The binder covers a patch of 1,4-dihydroxy-2-naphthoyl-CoA hydrolase where an exposed β-strand runs beside a helix, forming a largely nonpolar surface with charged residues around its rim. The binder is a 63-residue miniprotein. All structures and outcomes here are computed rather than measured, with each effect judged by comparing predicted interfaces.

Target sequence: MGYIFEHQVRFHETDGAGVVYFANELVMCHTAYEASLAAAGLDVTAFFRAETLAYPIVHTSMDYRHPLRCGDRVTIHLTPTRLDDSSFEIQYQLTLEDAAMAQAVTRHVCIEVDNRRRSPLPTEMEQWLAQWSGNSPQTGQG

Starting binder: SNEEVLAMEVRDGIIYLIVRKDDKLYLVKLNKDGKKLEEIFLGDAEDYKDYDYEELFEYALKQ

Co-folded model of the target and the binder:
Amino acid sequence: MGYIFEHQVRFHETDGAGVVYFANELVMCHTAYEASLAAAGLDVTAFFRAETLAYPIVHTSMDYRHPLRCGDRVTIHLTPTRLDDSSFEIQYQLTLEDAAMAQAVTRHVCIEVDNRRRSPLPTEMEQWLAQWSGNSPQTGQG
Amino acid sequence: SNEEVLAMEVRDGIIYLIVRKDDKLYLVKLNKDGKKLEEIFLGDAEDYKDYDYEELFEYALKQ
């Protein structure tokens, strides 16, 4: 089903041409990811300050179809997908008034902080994946 | 612009990005609102092409 987050573009997110600086579109996506964790019941502060597990982003891609500008109310649709026992991917679609503006993908790997080795996704992340996964049987896909 | 984000991590309320601008690498720090706080030159991108994202990020944070 995916998680939906709304963000109004701020002036400081734009460059001198009035278009959103490319890195800030990824930051908007990360903000949506943070919100999706909270909506699934996780303590976001504790999650990003956890001393045992971390979820670094190890790959990003962004497809910019149309520029975003200060004042735009962007809708970010976030859909996570499990890749394997220790990793997942998040697909983002950024829309403005139903028009597709951009797409992004981030790949995350779960690691133990102490030794930086891959670790299986814990139960809370399994539940987050289940809640927002795009494999919902109720999507109406034929 | 010719820029690419290679790695990203959020720590203690600061967003850390490893950014390639042309053939140069930078550590960029943003606040939670996306405002650039700092940009630190790391070196030529070619010199770090064999680093994985964890190695690159760990190196950058020590600079």

Each trial mutates the reference, meaning the best binder so far.

## Trial 1: E4S

Binder Glu4, in the first strand, becomes serine. The starting design has no reliable placement on the target, so Glu4 has no assignable contacts. Swapping in E4S is predicted to leave an about equally good binder, and the start remains the reference. The placement is still uncertain, leaving no contacts to interpret.

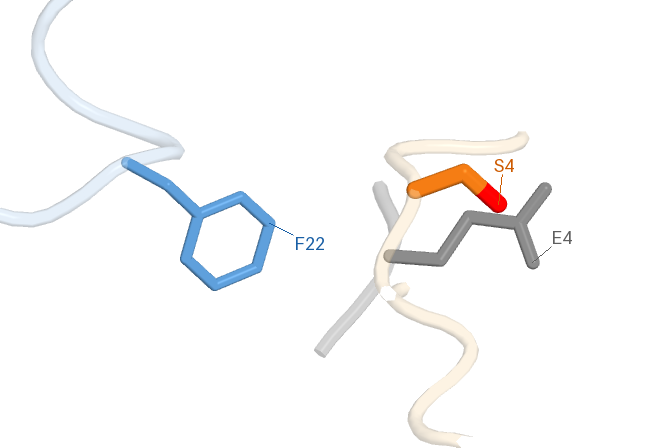
E4S near target Phe22, with the old side chain in gray, the new one in orange and the target in blue. Only one of the repeated predictions is pictured each time, with dashes for its possible hydrogen bonds; only those that persist from model to model count as bonds in the text.

## Trial 2: D12N

Binder Asp12, a loop residue with no defined partner, becomes its neutral amide. Put simply, D12N is expected to make this binder stick much as before, so it is not kept. Removing this charge alone does not settle the binder onto the target.

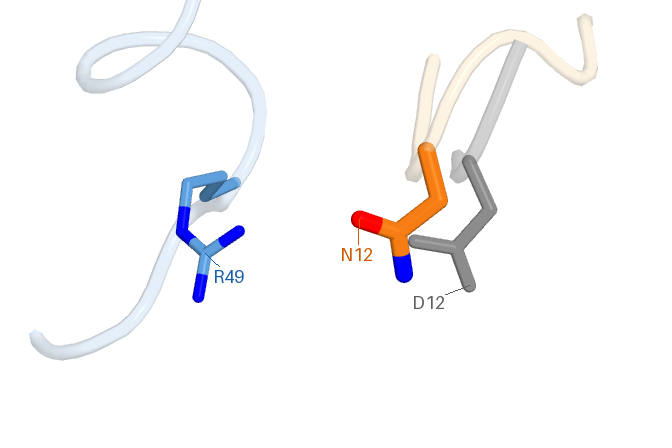
D12N with target Arg49.

## Trial 3: D12N+L17M+E54L

D12N returns alongside mutations of binder Leu17, in the second strand, and Glu54, in the helix. None of the old residues has a dependable contact. In silico, D12N+L17M+E54L should raise affinity for the target, and it becomes the reference.

The binder now takes a defined position. Its Asn12 forms a backbone-to-backbone hydrogen bond with target Phe48, Met17 rests on target Ala23 and Leu26, and Leu54 sits against target Pro56, Val58 and Ile111. That nonpolar patch plausibly suits leucine better than a carboxylate, which is costly to bury. D12N did little alone, but the individual contributions to this combination cannot be separated.

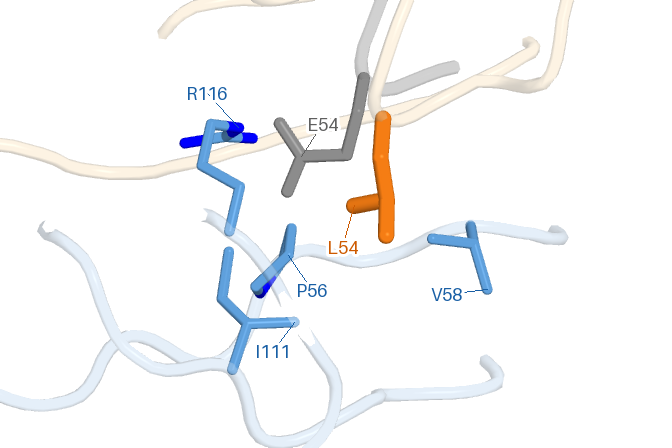
E54L with target Pro56, Val58, Ile111 and Arg116.

## Trial 4: E3T+R11E

In the binder's first strand, Glu3 leans on target Phe22, and Arg11 lies near the like charge of target Arg116. For the E3T+R11E variant, the modelled interface binds worse, and the reference stands.

Thr3 still meets Phe22, but Glu11 finds no lasting partner. Binder Asp33 gains contact with target His12, while binder Asn12 loses its hydrogen bond. The charge reversal yields no salt bridge and may disturb the adjoining loop, though E3T could share the cost.

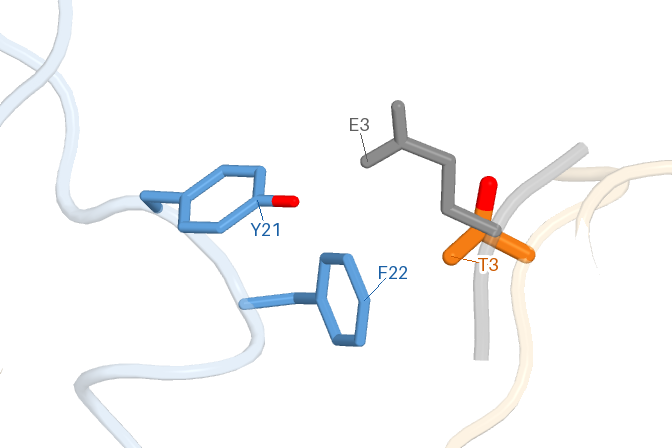
E3T with target Tyr21 and Phe22.

## Trial 5: E4H+L54F

Binder Glu4 only grazes target Phe22, whereas Leu54 is seated on target Pro56, Val58 and Ile111. The predicted effect of E4H+L54F is that binding gets weaker, so both are dropped.

His4 stays as peripheral as the glutamate. Phe54 leaves the nonpolar patch for target Arg116, and the hydrogen bond from binder Asn12 disappears. The rigid ring probably fits poorly where leucine sat, although L54F is not tested alone.

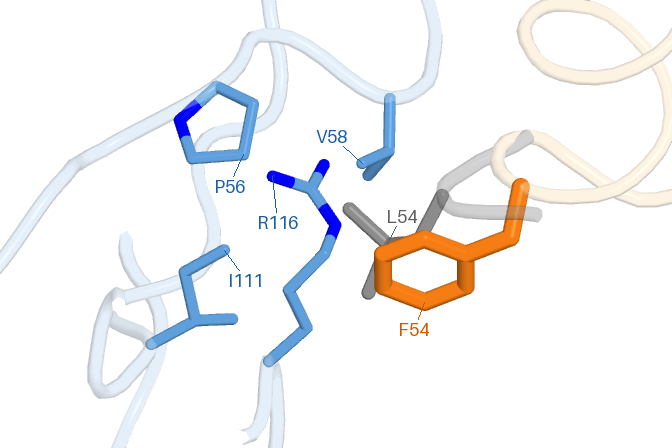
L54F with target Pro56, Val58, Ile111 and Arg116.

## Trial 6: V10I+L54S

Binder Val10, in the first strand, touches target His30 and Phe48, and binder Leu54 covers its nonpolar patch. Swapping in V10I+L54S is predicted to give a weaker binder, and the reference is unchanged.

Ile10 keeps the valine's partners. Ser54 gives up the patch and hydrogen-bonds to target Arg116, and binder Asn12 again loses its bond. An exposed polar contact seems a poor replacement for buried hydrocarbon, though V10I may contribute.

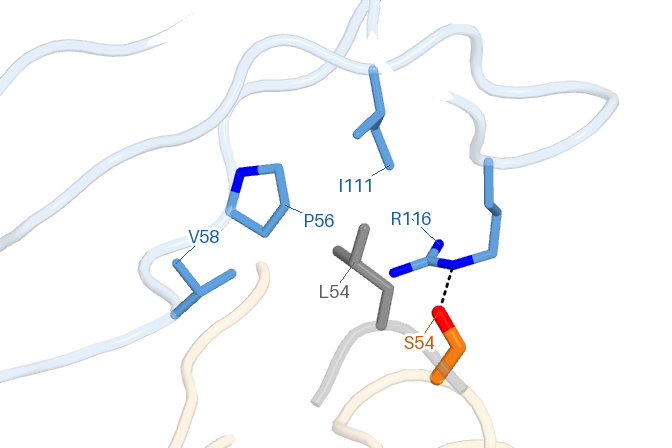
L54S with target Pro56, Val58, Ile111 and Arg116.

## Trial 7: E4Q+M8A

Binder Glu4 skims target Phe22. Further along the strand, Met8 pairs its backbone with target Ile57 and lies against target Leu26, His30 and Ile57. Put simply, E4Q+M8A is expected to make the binder stick less tightly, and it is set aside.

Gln4 only brushes target Phe22 and Thr60. Ala8 keeps the Ile57 contacts but cannot reach Leu26 or His30. The backbone of binder Gly34 gains a hydrogen bond to target Asn24, while binder Asn12 loses its own. Lost reach at position 8 is the likeliest cause.

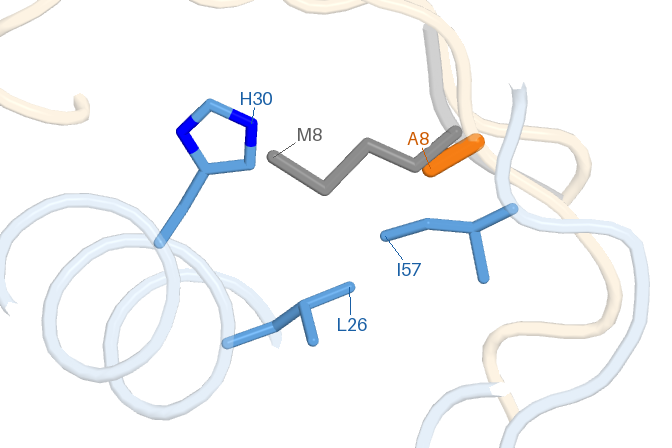
M8A with target Leu26, His30 and Ile57.

## Trial 8: N12Q+I15F+D33T

Binder Asn12 bonds to the backbone of target Phe48, second-strand Ile15 touches target Val27, and loop residue Asp33 forms a salt bridge with target Arg10. In silico, N12Q+I15F+D33T should not appreciably alter affinity, and none is carried forward.

Gln12 has no stable contact, while Phe15 reaches target His30 as well as Val27. Thr33 trades the salt bridge for packing and a backbone hydrogen bond with target His12. Binder Gly34 and Lys36 also pick up target Asn24 and Tyr21, respectively. Gains and losses may cancel.

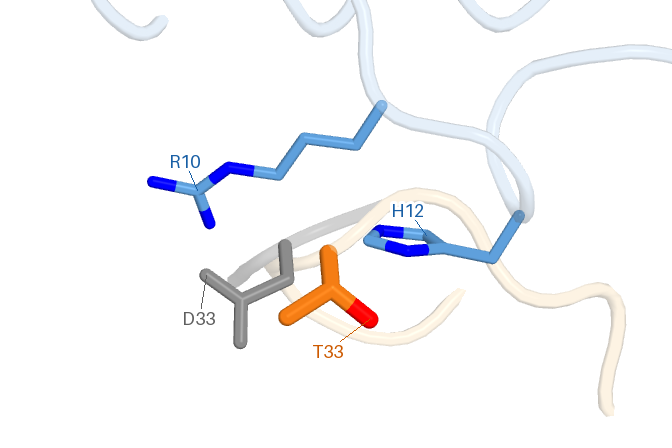
D33T with target Arg10 and His12.

## Trial 9: L30M

Binder Leu30, in the third strand, scarcely reaches target Val27. For the L30M variant, the computed interface binds about the same, so leucine stays.

Met30 makes fuller contact with Val27, but the salt bridge between binder Asp33 and target Arg10 is lost, perhaps offsetting any benefit.

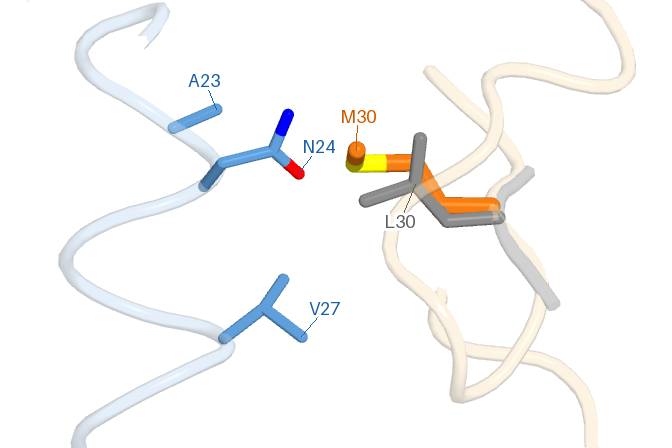
L30M with target Ala23, Asn24 and Val27.

## Trial 10: Y53M

Binder Tyr53, in the helix, rests on target Val58. The expected effect of Y53M is that binding gets stronger, and the mutation joins the reference.

Met53 touches the same valine, and binder Asp33 loses its salt bridge, so the contacts do not explain the gain. A flexible nonpolar chain may simply fit around Val58 more easily than a ring.

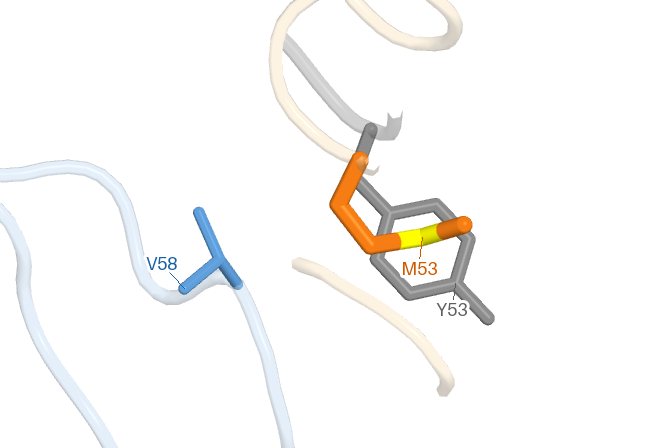
Y53M with target Val58.

## Trial 11: F57L+E58A

In the binder's helix, Phe57 makes only glancing contact with target Ile57 and Arg116, and Glu58 lies against Arg116. Swapping in F57L+E58A is predicted to give a much stronger binder, and both enter the reference.

Leu57 lightly touches target Pro56, Ile57 and Arg116, and Ala58 still meets Arg116. Such small contact changes do not account for so large a gain. Smaller side chains might let the helix settle more comfortably, but neither mutation can be credited alone.

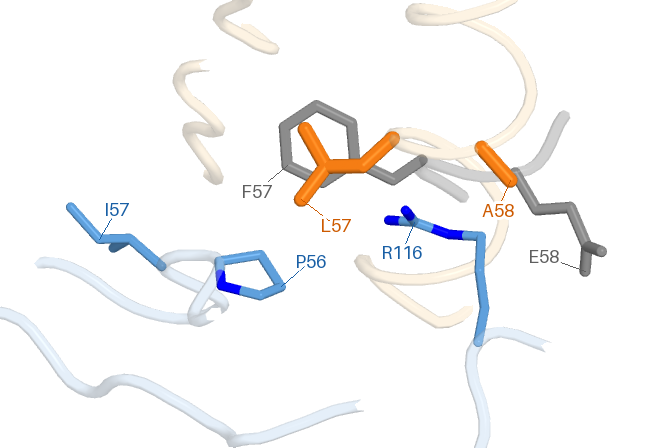
F57L+E58A with target Pro56, Ile57 and Arg116.

## Trial 12: E9H+K35E+L54S

Binder Glu9, in the first strand, touches target Pro56 and forms a salt bridge with target Arg116. Binder Lys35, in a loop, has no regular partner, and Leu54 now contacts target Pro56, Val58, Val109 and Ile111. Put simply, E9H+K35E+L54S is predicted to make the binder stick far less tightly, and it is discarded.

The binder no longer has a reliable position. Removing a salt bridge and a neighbouring nonpolar anchor together probably undermines the interface, and the role of K35E is unknown.

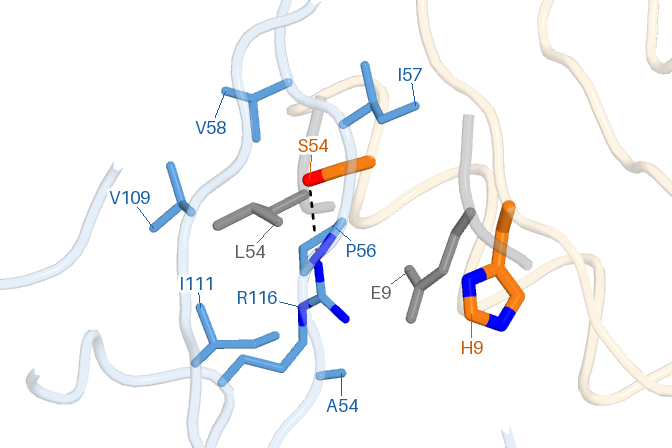
L54S and E9H with target residues including Pro56, Val58, Val109, Ile111 and Arg116.

## Trial 13: E3I

Binder Glu3 lies against target Phe22. In silico, E3I should leave affinity about where it is, so the reference holds.

Ile3 touches target Tyr21 as well as Phe22, while binder Met17 slips off target Leu26. Extra nonpolar contact at this edge may merely balance the loss nearby.

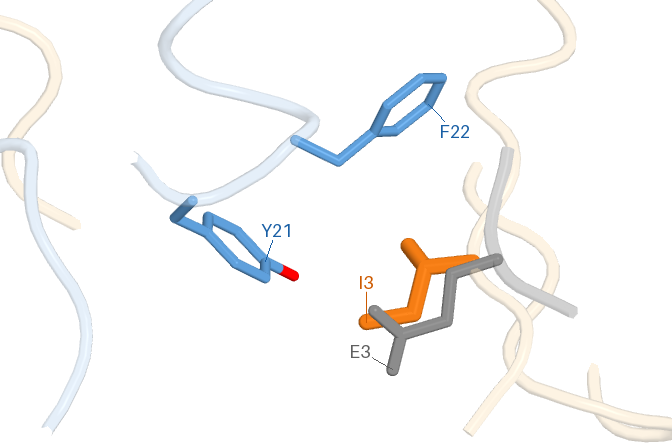
E3I with target Tyr21 and Phe22.

## Trial 14: M53Q+L54Y

Binder Met53 and Leu54 share target Val58, and Leu54 also covers target Pro56, Val109 and Ile111. For the M53Q+L54Y variant, the modelled interface binds far worse, and neither is kept.

Gln53 still touches Val58. Tyr54 retains Val58 and Val109 and hydrogen-bonds to target Arg118, but loses Pro56 and Ile111. Added polarity and aromatic bulk probably both suit this patch badly, although their shares are unresolved.

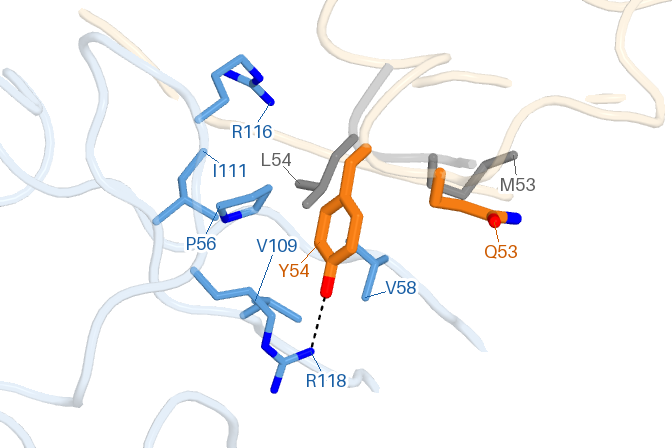
M53Q+L54Y with target Pro56, Val58, Val109, Ile111, Arg116 and Arg118.

## Trial 15: M8I+M17I

Binder Met8 reaches target Leu26, His30 and Ile57, and binder Met17 reaches target Ala23 and Leu26. The computed effect of M8I+M17I is that binding gets weaker, so both methionines stay.

Ile8 keeps only its packing and backbone pairing with Ile57, and Ile17 has no persistent contact. Isoleucine is hydrophobic too, but being shorter and branched near the backbone, it apparently cannot span the gap to the target helix.

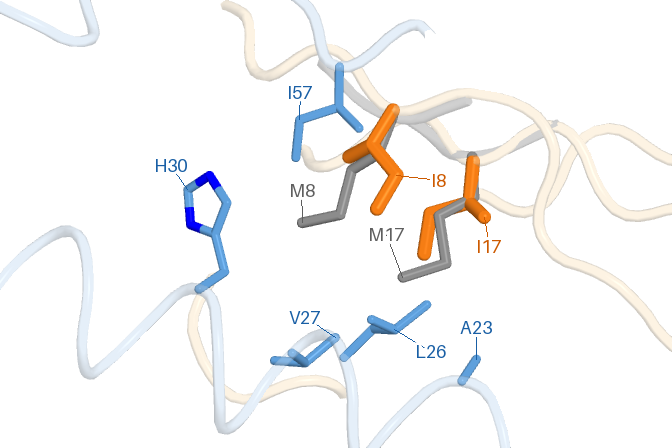
M8I+M17I with target Ala23, Leu26, Val27, His30 and Ile57.

## Trial 16: E9H

Binder Glu9, which touches target Pro56 and pairs with target Arg116, now changes alone. Swapping in E9H is predicted to leave a weaker binder, and glutamate is retained.

His9 keeps Pro56 but loses the salt bridge. Binder Met8 and Met17 both lose target Leu26, while binder Glu3 gains a hydrogen bond to target Tyr21. The charge pair, which a mostly neutral histidine cannot replace, may help hold the strands in position.

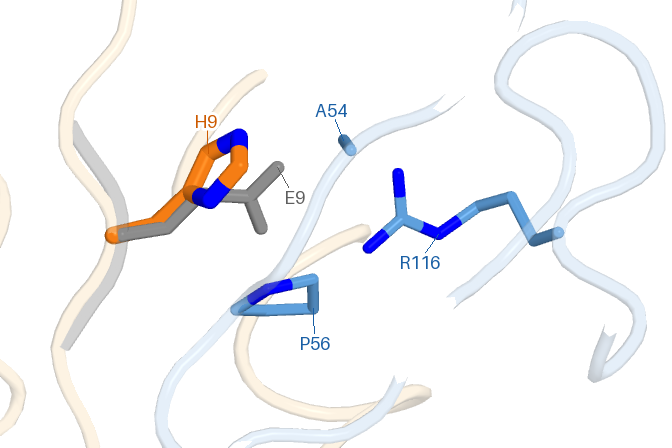
E9H with target Ala54, Pro56 and Arg116.

## Trial 17: A58Q

Binder Ala58 sits against target Arg116. Put simply, A58Q is expected to make the binder stick less tightly, and it is not adopted.

Gln58 touches the same arginine, so the contacts offer no explanation. A preference for a small side chain would fit both this result and the gain in trial 11, where glutamate gave way to alanine.

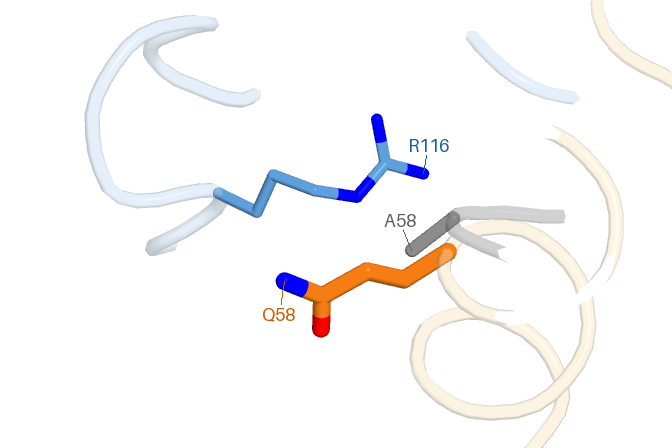
A58Q with target Arg116.

## Trial 18: E3F+N12S+M17V

Binder Glu3 touches target Phe22, Asn12 bonds to the backbone of target Phe48, and Met17 rests on target Ala23 and Leu26. In silico, E3F+N12S+M17V should lower affinity, and the reference stands.

Phe3 contacts target Val19 and Phe22, but Ser12 loses its hold and Val17 hardly reaches Ala23. Binder Val19, Gly34 and Lys36 gain contacts with target Val19, Asn24 and Val20, respectively, while binder Val5 loses target Phe22 and binder Met8 loses target Leu26. The new peripheral contacts seem not to repay the central losses, though no single mutation can be blamed.

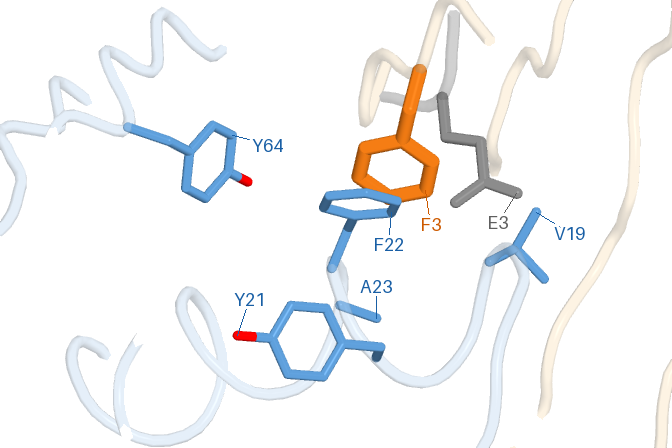
E3F with target Val19, Tyr21, Phe22, Ala23 and Tyr64.

## What the target wants from a binder

The best design is the reference from trial 11, D12N+L17M+Y53M+E54L+F57L+E58A. It is predicted to bind far better than the start, with a confidently modelled interface.

Final binder: SNEEVLAMEVRNGIIYMIVRKDDKLYLVKLNKDGKKLEEIFLGDAEDYKDYDMLELLAYALKQ

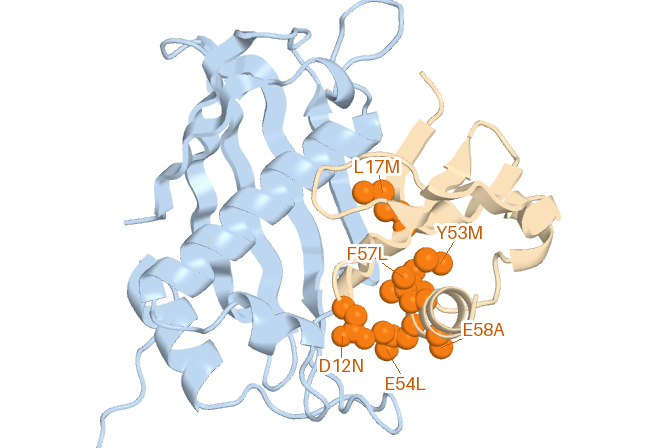
The final complex, with the target in pale blue, the binder in pale orange and the side chains that differ from the start as orange spheres.

The predictions favor a first strand that runs along the target's exposed strand, with backbone hydrogen bonds from binder Met8 to target Ile57 and from binder Val5 to target Thr60. Long, flexible nonpolar side chains at binder positions 8 and 17 reach the target helix around Leu26. Binder Val5, Val10, Ile15 and Val19 extend this cover over target Phe22, Val27, His30 and Phe48.

On the binder's helix, they favor leucine at 54 against target Pro56, Val58, Val109 and Ile111, methionine at 53, and the compact pairing of Leu57 with Ala58. At the rim, they favor glutamate at binder position 9, facing target Arg116. The final model also has salt bridges from binder Arg11 to target Glu51 and from binder Asp33 to target Arg10, though the latter appears dispensable. Binder Asn12 bonds to the backbone of target Phe48.

The predictions disfavor variants that shorten Met8 or Met17, put serine or an aromatic ring at 54, enlarge Ala58 or remove the charge at 9, although only the last two are isolated by single mutations. Added nonpolar contact at binder positions 3 and 30 brings no clear predicted gain, and new contacts at the edge are not expected to make up for lost packing in the centre.